Student: The target is a zinc-ribbon 15 domain-containing protein from Parvimonas.

Target sequence: MIIFYGSKVRSKKIGETKEECRCDHCNNTSIWTLYNDKRWFTLFFIPIFPFSSKKFLACPVCGWGIKVDDKNSDKIVPLVKLYDK

Starting nanobody: EVQLVESGGGLVQPGGSLRLSCAASGFNFDDYRMSWVRQAPGKGLEWVAVIGADGGLIDYVDSVKGRFTISRDNAKKSLYLQMNSLRAEDTAVYYCARLPGIDSDGEREAGVRGQGTLVTVSS

All structures and outcomes here are computed predictions rather than measurements.

With each chain numbered sequentially, the first mutant changes the binder's Val50 to Ile, Ser104 to Gly and Ala110 to Thr. Val50 grazes target Tyr35, Ser104 has a backbone hydrogen bond to target Lys54 and rests on Phe56, and Ala110 lies against target His25 and Trp64. What happens?

Tutor: Computed binding goes up, making this the incumbent, the design that later substitutions build on. Ile50 packs against target Tyr35, Gly104 keeps only the hydrogen bond, and Thr110 keeps both neighbours. Binder Glu109 gains a salt bridge to target Lys54. Fuller packing and a more adaptable CDR3 loop may both help, but their effects cannot be separated.

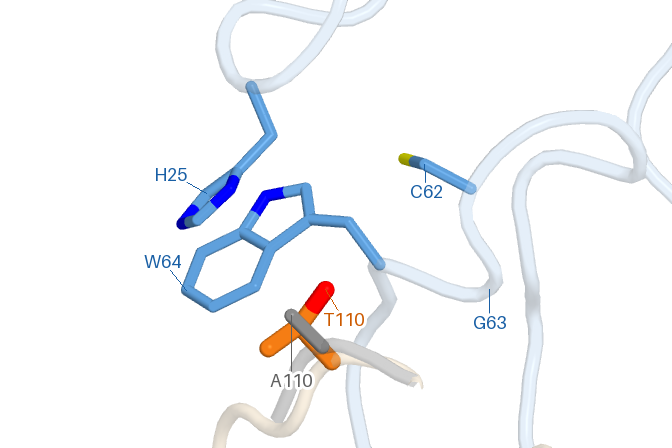
Ala110 to Thr near target His25 and Trp64, with the old side chain gray, the new one orange and target residues blue. Dashes in these pictures mark polar contacts in a single prediction; a bond that most other predictions lack is treated as absent in the text.

Student: What about Gly56 to Ser, Arg108 to Tyr and Thr110 to Lys? Gly56 has no lasting contact, Arg108 lies on target Trp64 and Ile66, and Thr110 on target His25 and Trp64.

Tutor: The modelled interface deteriorates sharply. No reliable docking emerges, so contacts cannot show which substitution is responsible.

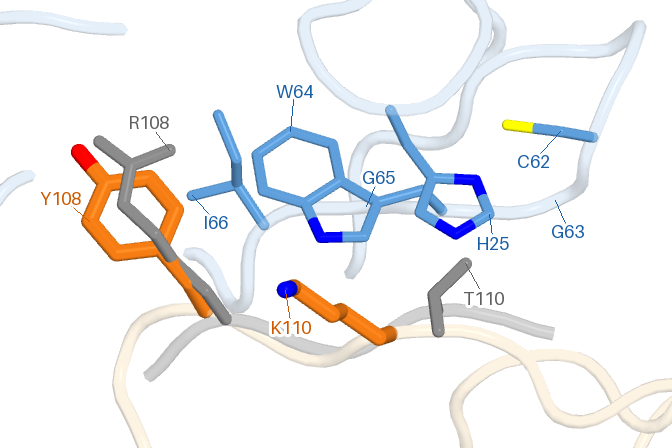
Arg108 to Tyr and Thr110 to Lys near target His25, Trp64 and Ile66.

Student: And Arg108 to Leu alone, at that patch of target Trp64 and Ile66?

Tutor: Computed binding goes down steeply, and the binder's placement becomes uncertain. Hydrophobicity alone seems insufficient here. Leucine may lack the reach and flat face that arginine offers a tryptophan.

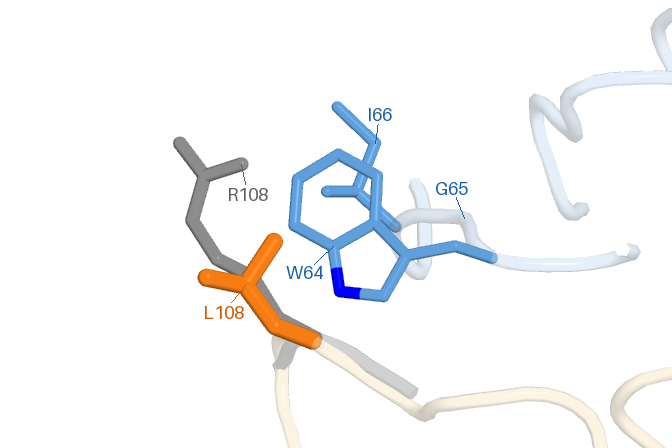
Arg108 to Leu beside target Trp64, Gly65 and Ile66.

Student: In CDR1, Arg33 touches target Ser11 and Tyr35 and forms a salt bridge with Asp37. What does Arg33 to Leu do?

Tutor: The modelled interface deteriorates. Leucine keeps both packing partners and adds target Phe56, but the salt bridge goes, as does binder Gly111's backbone bond to target Cys62. Extra packing apparently cannot replace these polar links.

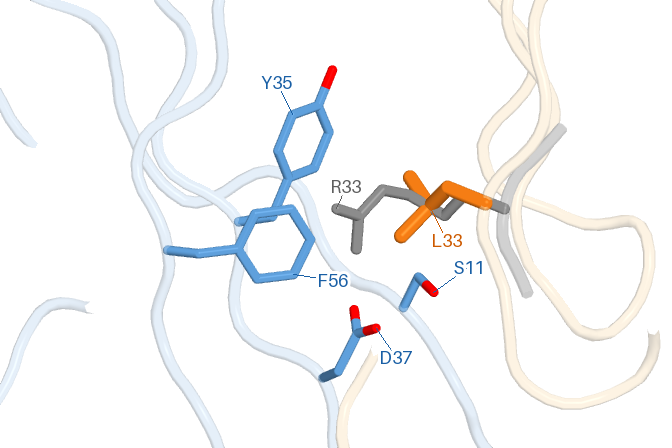
Arg33 to Leu among target Ser11, Tyr35, Asp37 and Phe56.

Student: Gly55, in CDR2, makes no consistent target contact. How does Gly55 to Ser fare?

Tutor: Computed binding goes up, and Ser55 joins the incumbent. It still has no steady partner, but binder Ala53 gains a backbone hydrogen bond to target Ser11, and binder Thr110 bonds to target Cys62's backbone, while some packing elsewhere is lost. Serine may act indirectly by steadying the loop.

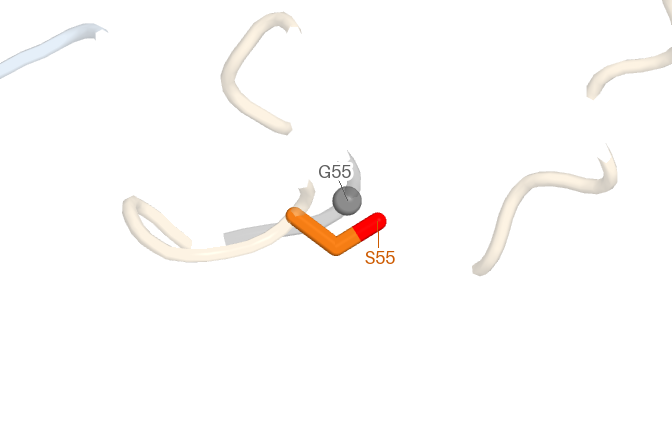
Gly55 to Ser, with no target residue close enough to draw.

Student: Next come Asp31 to Gln, Leu57 to Tyr and Pro100 to Val. Asp31 touches target Val9 and pairs with Arg39, Leu57 covers target Ser11, Lys13 and Tyr35, and Pro100 meets target Phe56 and Gly63.

Tutor: Computed binding goes far down, with no dependable bound arrangement. A lost charge pair, a bulkier ring or a loosened loop could each contribute.

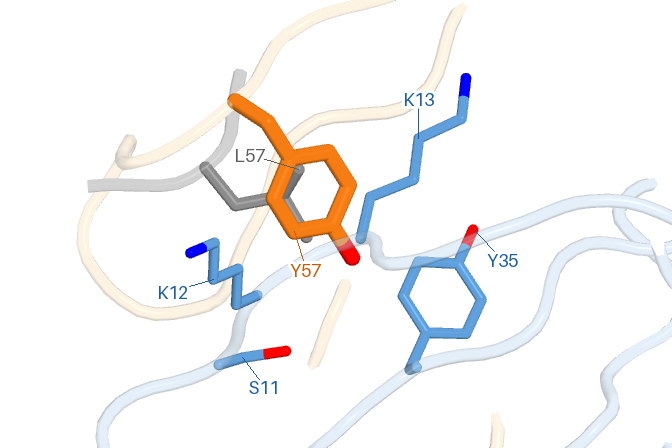
Leu57 to Tyr near target Ser11, Lys12, Lys13 and Tyr35.

Student: What of Arg33 to Ile, Asp54 to His and Leu99 to Gln? Arg33 and Asp54 form salt bridges with target Asp37 and Arg10 respectively, and Leu99 brushes target Gly63.

Tutor: The modelled interface deteriorates severely, and the binder cannot be placed with confidence. Removing both charged partners is a plausible cause.

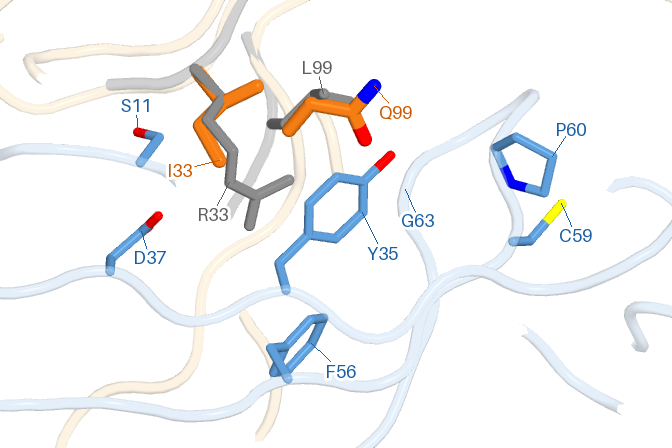
Arg33 to Ile and Leu99 to Gln, laid onto the incumbent's pose, near target Tyr35, Asp37 and Gly63.

Student: How about Ile102 to Val, Arg108 to Tyr and Thr110 to Glu? Ile102 sits among target Asp37, Lys38, Arg39, Ser52 and Ser53. The other two touch target Trp64, with Thr110 also bonding to target Cys62.

Tutor: Computed binding goes down heavily. Without a trustworthy complex, the smaller side chain at 102 is only one suspect.

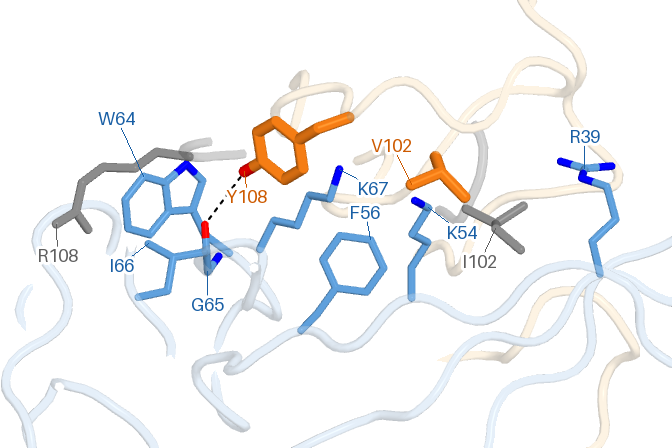
Ile102 to Val and Arg108 to Tyr with target Arg39, Lys54, Trp64 and Ile66.

Student: Binder Asp54 lies against target Arg10 and pairs with its charge. What follows from Asp54 to Met?

Tutor: The modelled interface deteriorates greatly. Methionine spreads over target Lys8, Val9 and Arg10 but cannot form the salt bridge, suggesting that charge matters more than coverage on this basic strand.

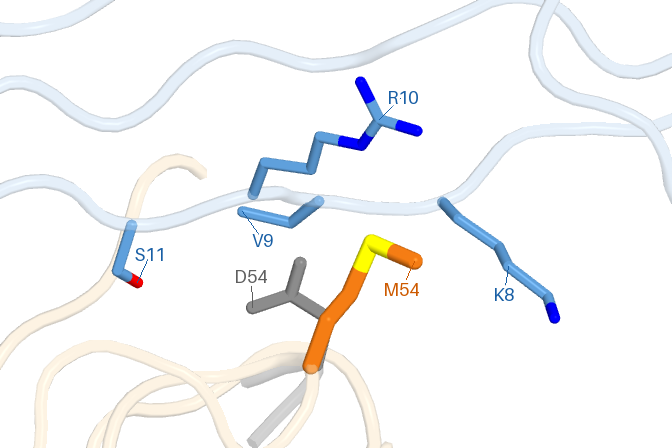
Asp54 to Met beside target Lys8, Val9 and Arg10.

Student: Consider Gly101 to Pro, Arg108 to Tyr and Thr110 to Glu. Gly101's backbone bonds to target Lys54, while the others lie against target Trp64.

Tutor: Computed binding goes down sharply, leaving no credible docking. Proline may restrict a backbone that needs glycine's freedom, though it is not tested alone.

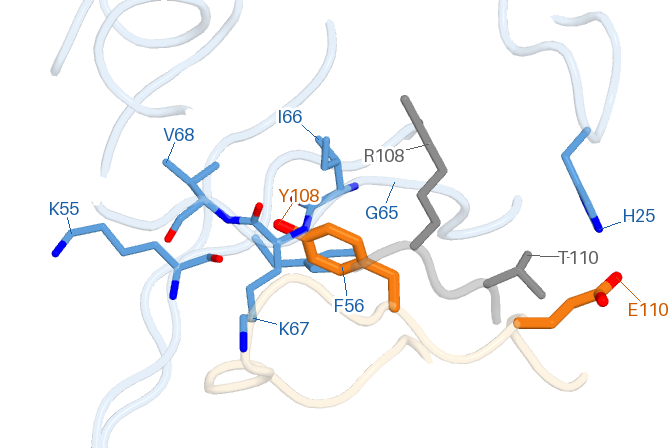
Arg108 to Tyr and Thr110 to Glu, overlaid on the incumbent's pose, near target His25, Gly65 and Ile66.

Student: Now take Leu99 to Met and Arg108 to Tyr. Leu99 skims target Gly63, and Arg108 rests on target Trp64.

Tutor: The modelled interface improves, and both enter the incumbent. Tyr108 covers target Trp64 and Ile66, while Met99 only brushes target Pro60, Val61 and Gly63. An aromatic ring plausibly suits that hydrophobic patch, although credit belongs to the pair. The earlier Tyr108 mutants may have suffered from their other substitutions.

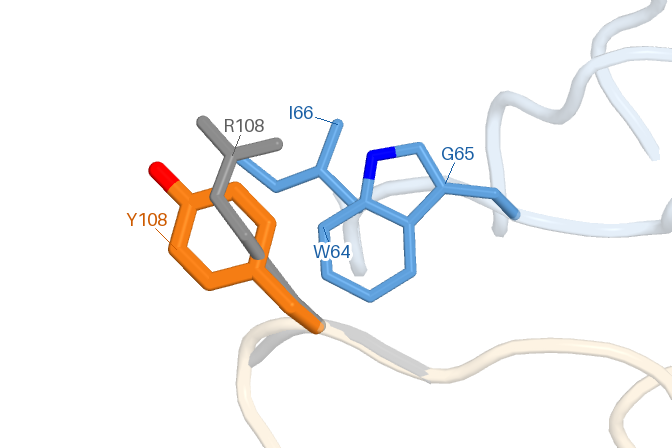
Arg108 to Tyr against target Trp64, Gly65 and Ile66.

Student: What about Ile102 to Pro with Thr110 to Glu? Ile102 nestles among target Val9, Asp37, Lys38, Arg39 and Ser53, and Thr110 bonds to target Cys62 and touches Trp64.

Tutor: Computed binding goes down a long way. Pro102 makes only glancing contacts, and Glu110 hydrogen-bonds to target His25 instead of Cys62. Losing isoleucine's broad packing probably matters, but the glutamate may also cost something.

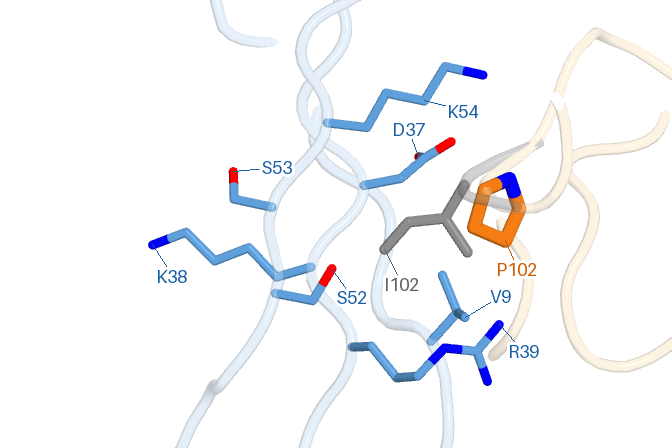
Ile102 to Pro among target Val9, Asp37, Arg39 and Lys54.

Student: And Asp31 to Trp with Glu109 to Val? Asp31 pairs with target Arg39. Glu109 pairs with target Lys54, touches Phe56 and bonds backbone to backbone with Gly65.

Tutor: The modelled interface deteriorates badly. The binder shifts, and although Trp31 lies on target Val9 and Arg39, Val109 has no stable contact. The loss of both salt bridges is a likely reason.

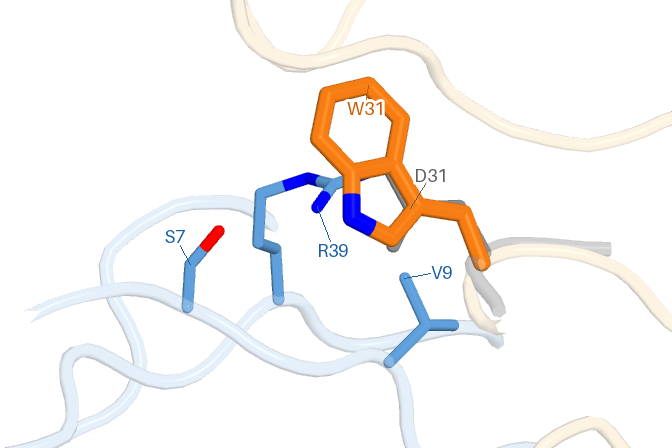
Asp31 to Trp near target Ser7, Val9 and Arg39.

Student: Another mutant has Leu57 to Asp, Ile102 to Val and Gly111 to Asn. Leu57 covers target Ser11, Lys13 and Tyr35, Ile102 packs around target Lys38, and Gly111 shares a backbone bond with target Cys62.

Tutor: Computed binding goes down drastically, and no placement is convincing. Reduced hydrophobic packing or crowding at 111 could be responsible.

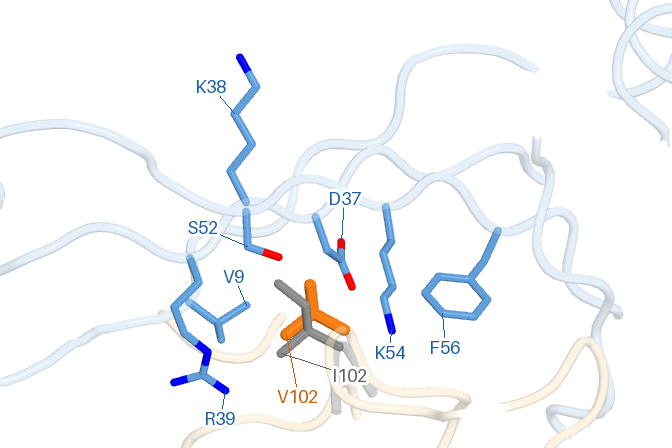
Ile102 to Val among target Val9, Asp37, Lys38 and Arg39.

Student: What do Gly106 to Asp and Gly111 to Ala do? Gly106 just reaches target Lys67, and Gly111 has that bond to target Cys62.

Tutor: The modelled interface deteriorates. Asp106 grazes target Lys54 and Lys67, while Ala111 keeps the bond and adds packing against target Cys62. These contacts do not explain the decline.

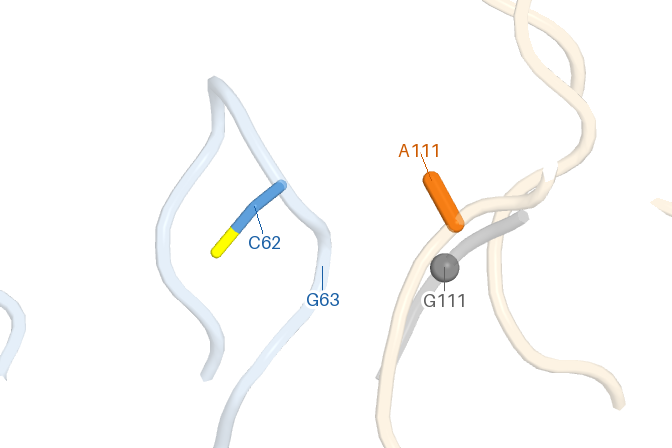
Gly111 to Ala beside target Cys62 and Gly63.

Student: Binder Tyr108 lies on target Trp64 and Ile66. How does Tyr108 to Trp compare?

Tutor: Computed binding is essentially unchanged, so tyrosine stays. Tryptophan also reaches target Trp32 and Gly65, while binder Ile102 loses target Val9. Tyrosine may already supply the useful aromatic surface.

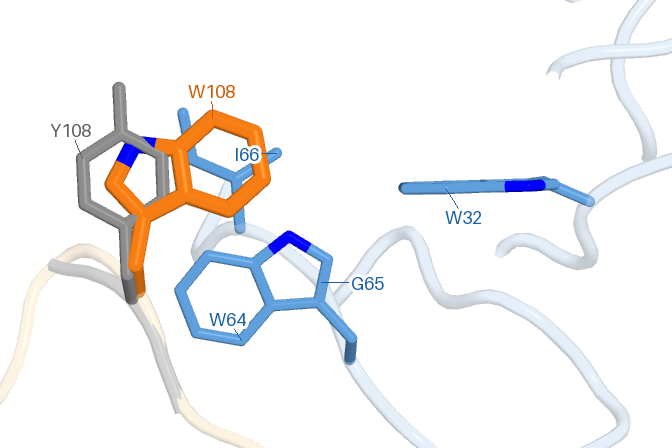
Tyr108 to Trp with target Trp32, Trp64, Gly65 and Ile66.

Student: What of Asp31 to Glu, Asp103 to Tyr and Tyr108 to Phe? Both aspartates form salt bridges with target Arg39, and Tyr108 covers target Trp64 and Ile66.

Tutor: Computed binding goes down steeply. Glu31 and Phe108 preserve their positions' contacts, but Tyr103 merely skims target Arg39, and binder Ile102 loses some packing. The missing salt bridge at 103 is the likeliest cause, though unproven.

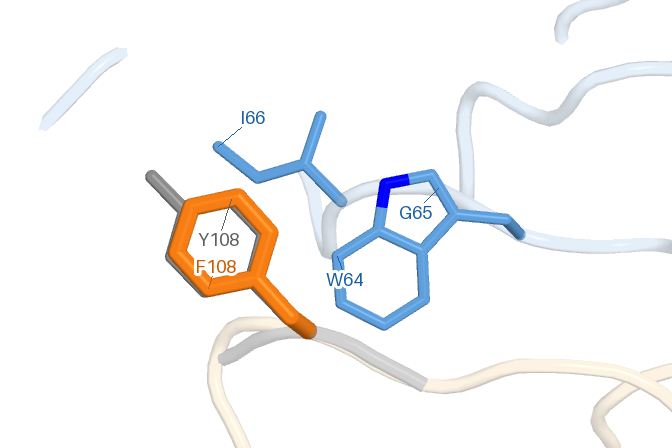
Tyr108 to Phe beside target Trp64, Gly65 and Ile66.

Student: How about Gly52 to Ser, Met99 to Trp and Thr110 to Glu? Gly52 lightly touches target Ser11, Met99 brushes target Pro60, Val61 and Gly63, and Thr110 bonds to target Cys62.

Tutor: The modelled interface deteriorates. Ser52 adds little, Trp99 presses on target Tyr35, Ala58, Pro60 and Gly63, and Glu110 bonds to target His25. However, binder Ile50 loses target Tyr35, and binder Arg33 and Ala53 lose contacts with target Ser11. Added bulk may displace these neighbours.

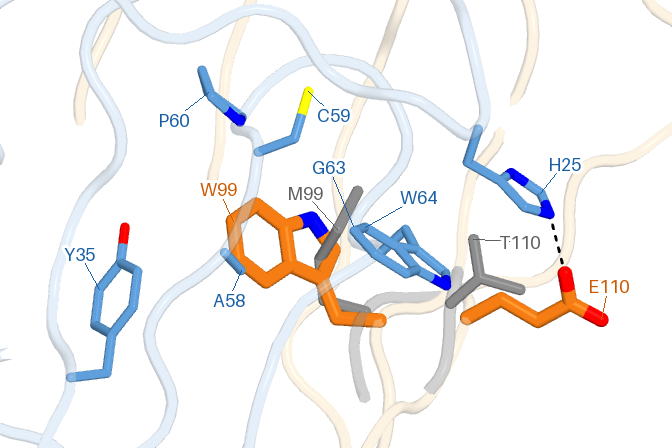
Met99 to Trp and Thr110 to Glu near target His25, Tyr35, Pro60 and Trp64.

Student: And Gly52 to Thr, Met99 to Tyr and Gly111 to His? Gly52 and Met99 have those same light contacts, and Gly111 bonds to target Cys62's backbone.

Tutor: Computed binding goes far down. Thr52 meets target Ser11 and Tyr99 bonds to target Pro60's backbone, but His111 loses the backbone bond. Binder Arg33, Ile50 and Ala53 shed the same contacts as before, again suggesting crowding.

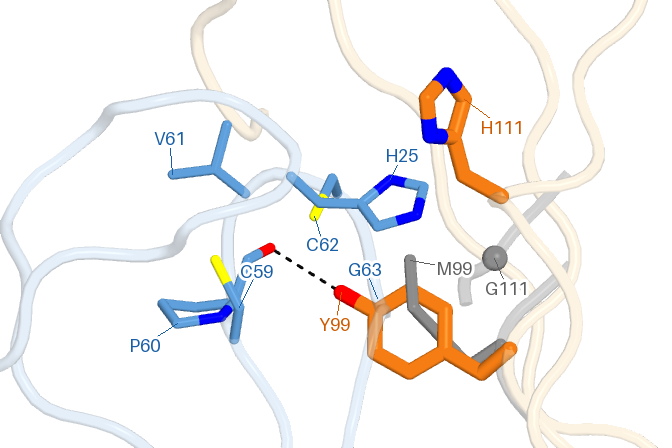
Met99 to Tyr and Gly111 to His near target His25, Pro60, Cys62 and Gly63.

Student: Which design comes out best overall?

Tutor: The incumbent carrying Val50 to Ile, Gly55 to Ser, Leu99 to Met, Ser104 to Gly, Arg108 to Tyr and Ala110 to Thr. Its computed binding is far above the starting design's, and its interface is confidently predicted.

Final sequence: EVQLVESGGGLVQPGGSLRLSCAASGFNFDDYRMSWVRQAPGKGLEWVAIIGADSGLIDYVDSVKGRFTISRDNAKKSLYLQMNSLRAEDTAVYYCARMPGIDGDGEYETGVRGQGTLVTVSS

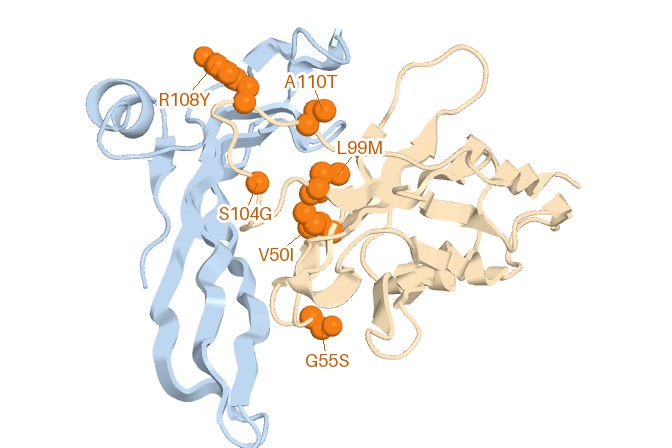
The whole final complex, with the target pale blue, the binder pale orange and side chains that differ from the start as orange spheres.

Student: So what does this target want from a binder?

Tutor: The predictions favor complementary charges along its largely basic strands. Binder Asp31 and Asp103 pair with target Arg39, Asp54 with target Arg10, Asp59 with target Lys13, Glu109 with target Lys54, and Arg33 with target Asp37. Single substitutions support Asp54 and Arg33 most directly.

They also favor hydrophobic packing from binder Ile50, Leu57 and Ile102, framework Trp47 against target Pro60 and Val61, and tyrosine or tryptophan at 108 over target Trp64 and Ile66. Binder positions 107, 109 and 111 pair backbones with target Lys67, Gly65 and Cys62, with glycine apparently preferred at 111.

The predictions argue against trading salt bridges for packing or putting leucine at 108. Less certainly, since those substitutions come in groups, they disfavor shrinking Ile102, placing a charge at 110, or adding bulk at 52, 99 and 111.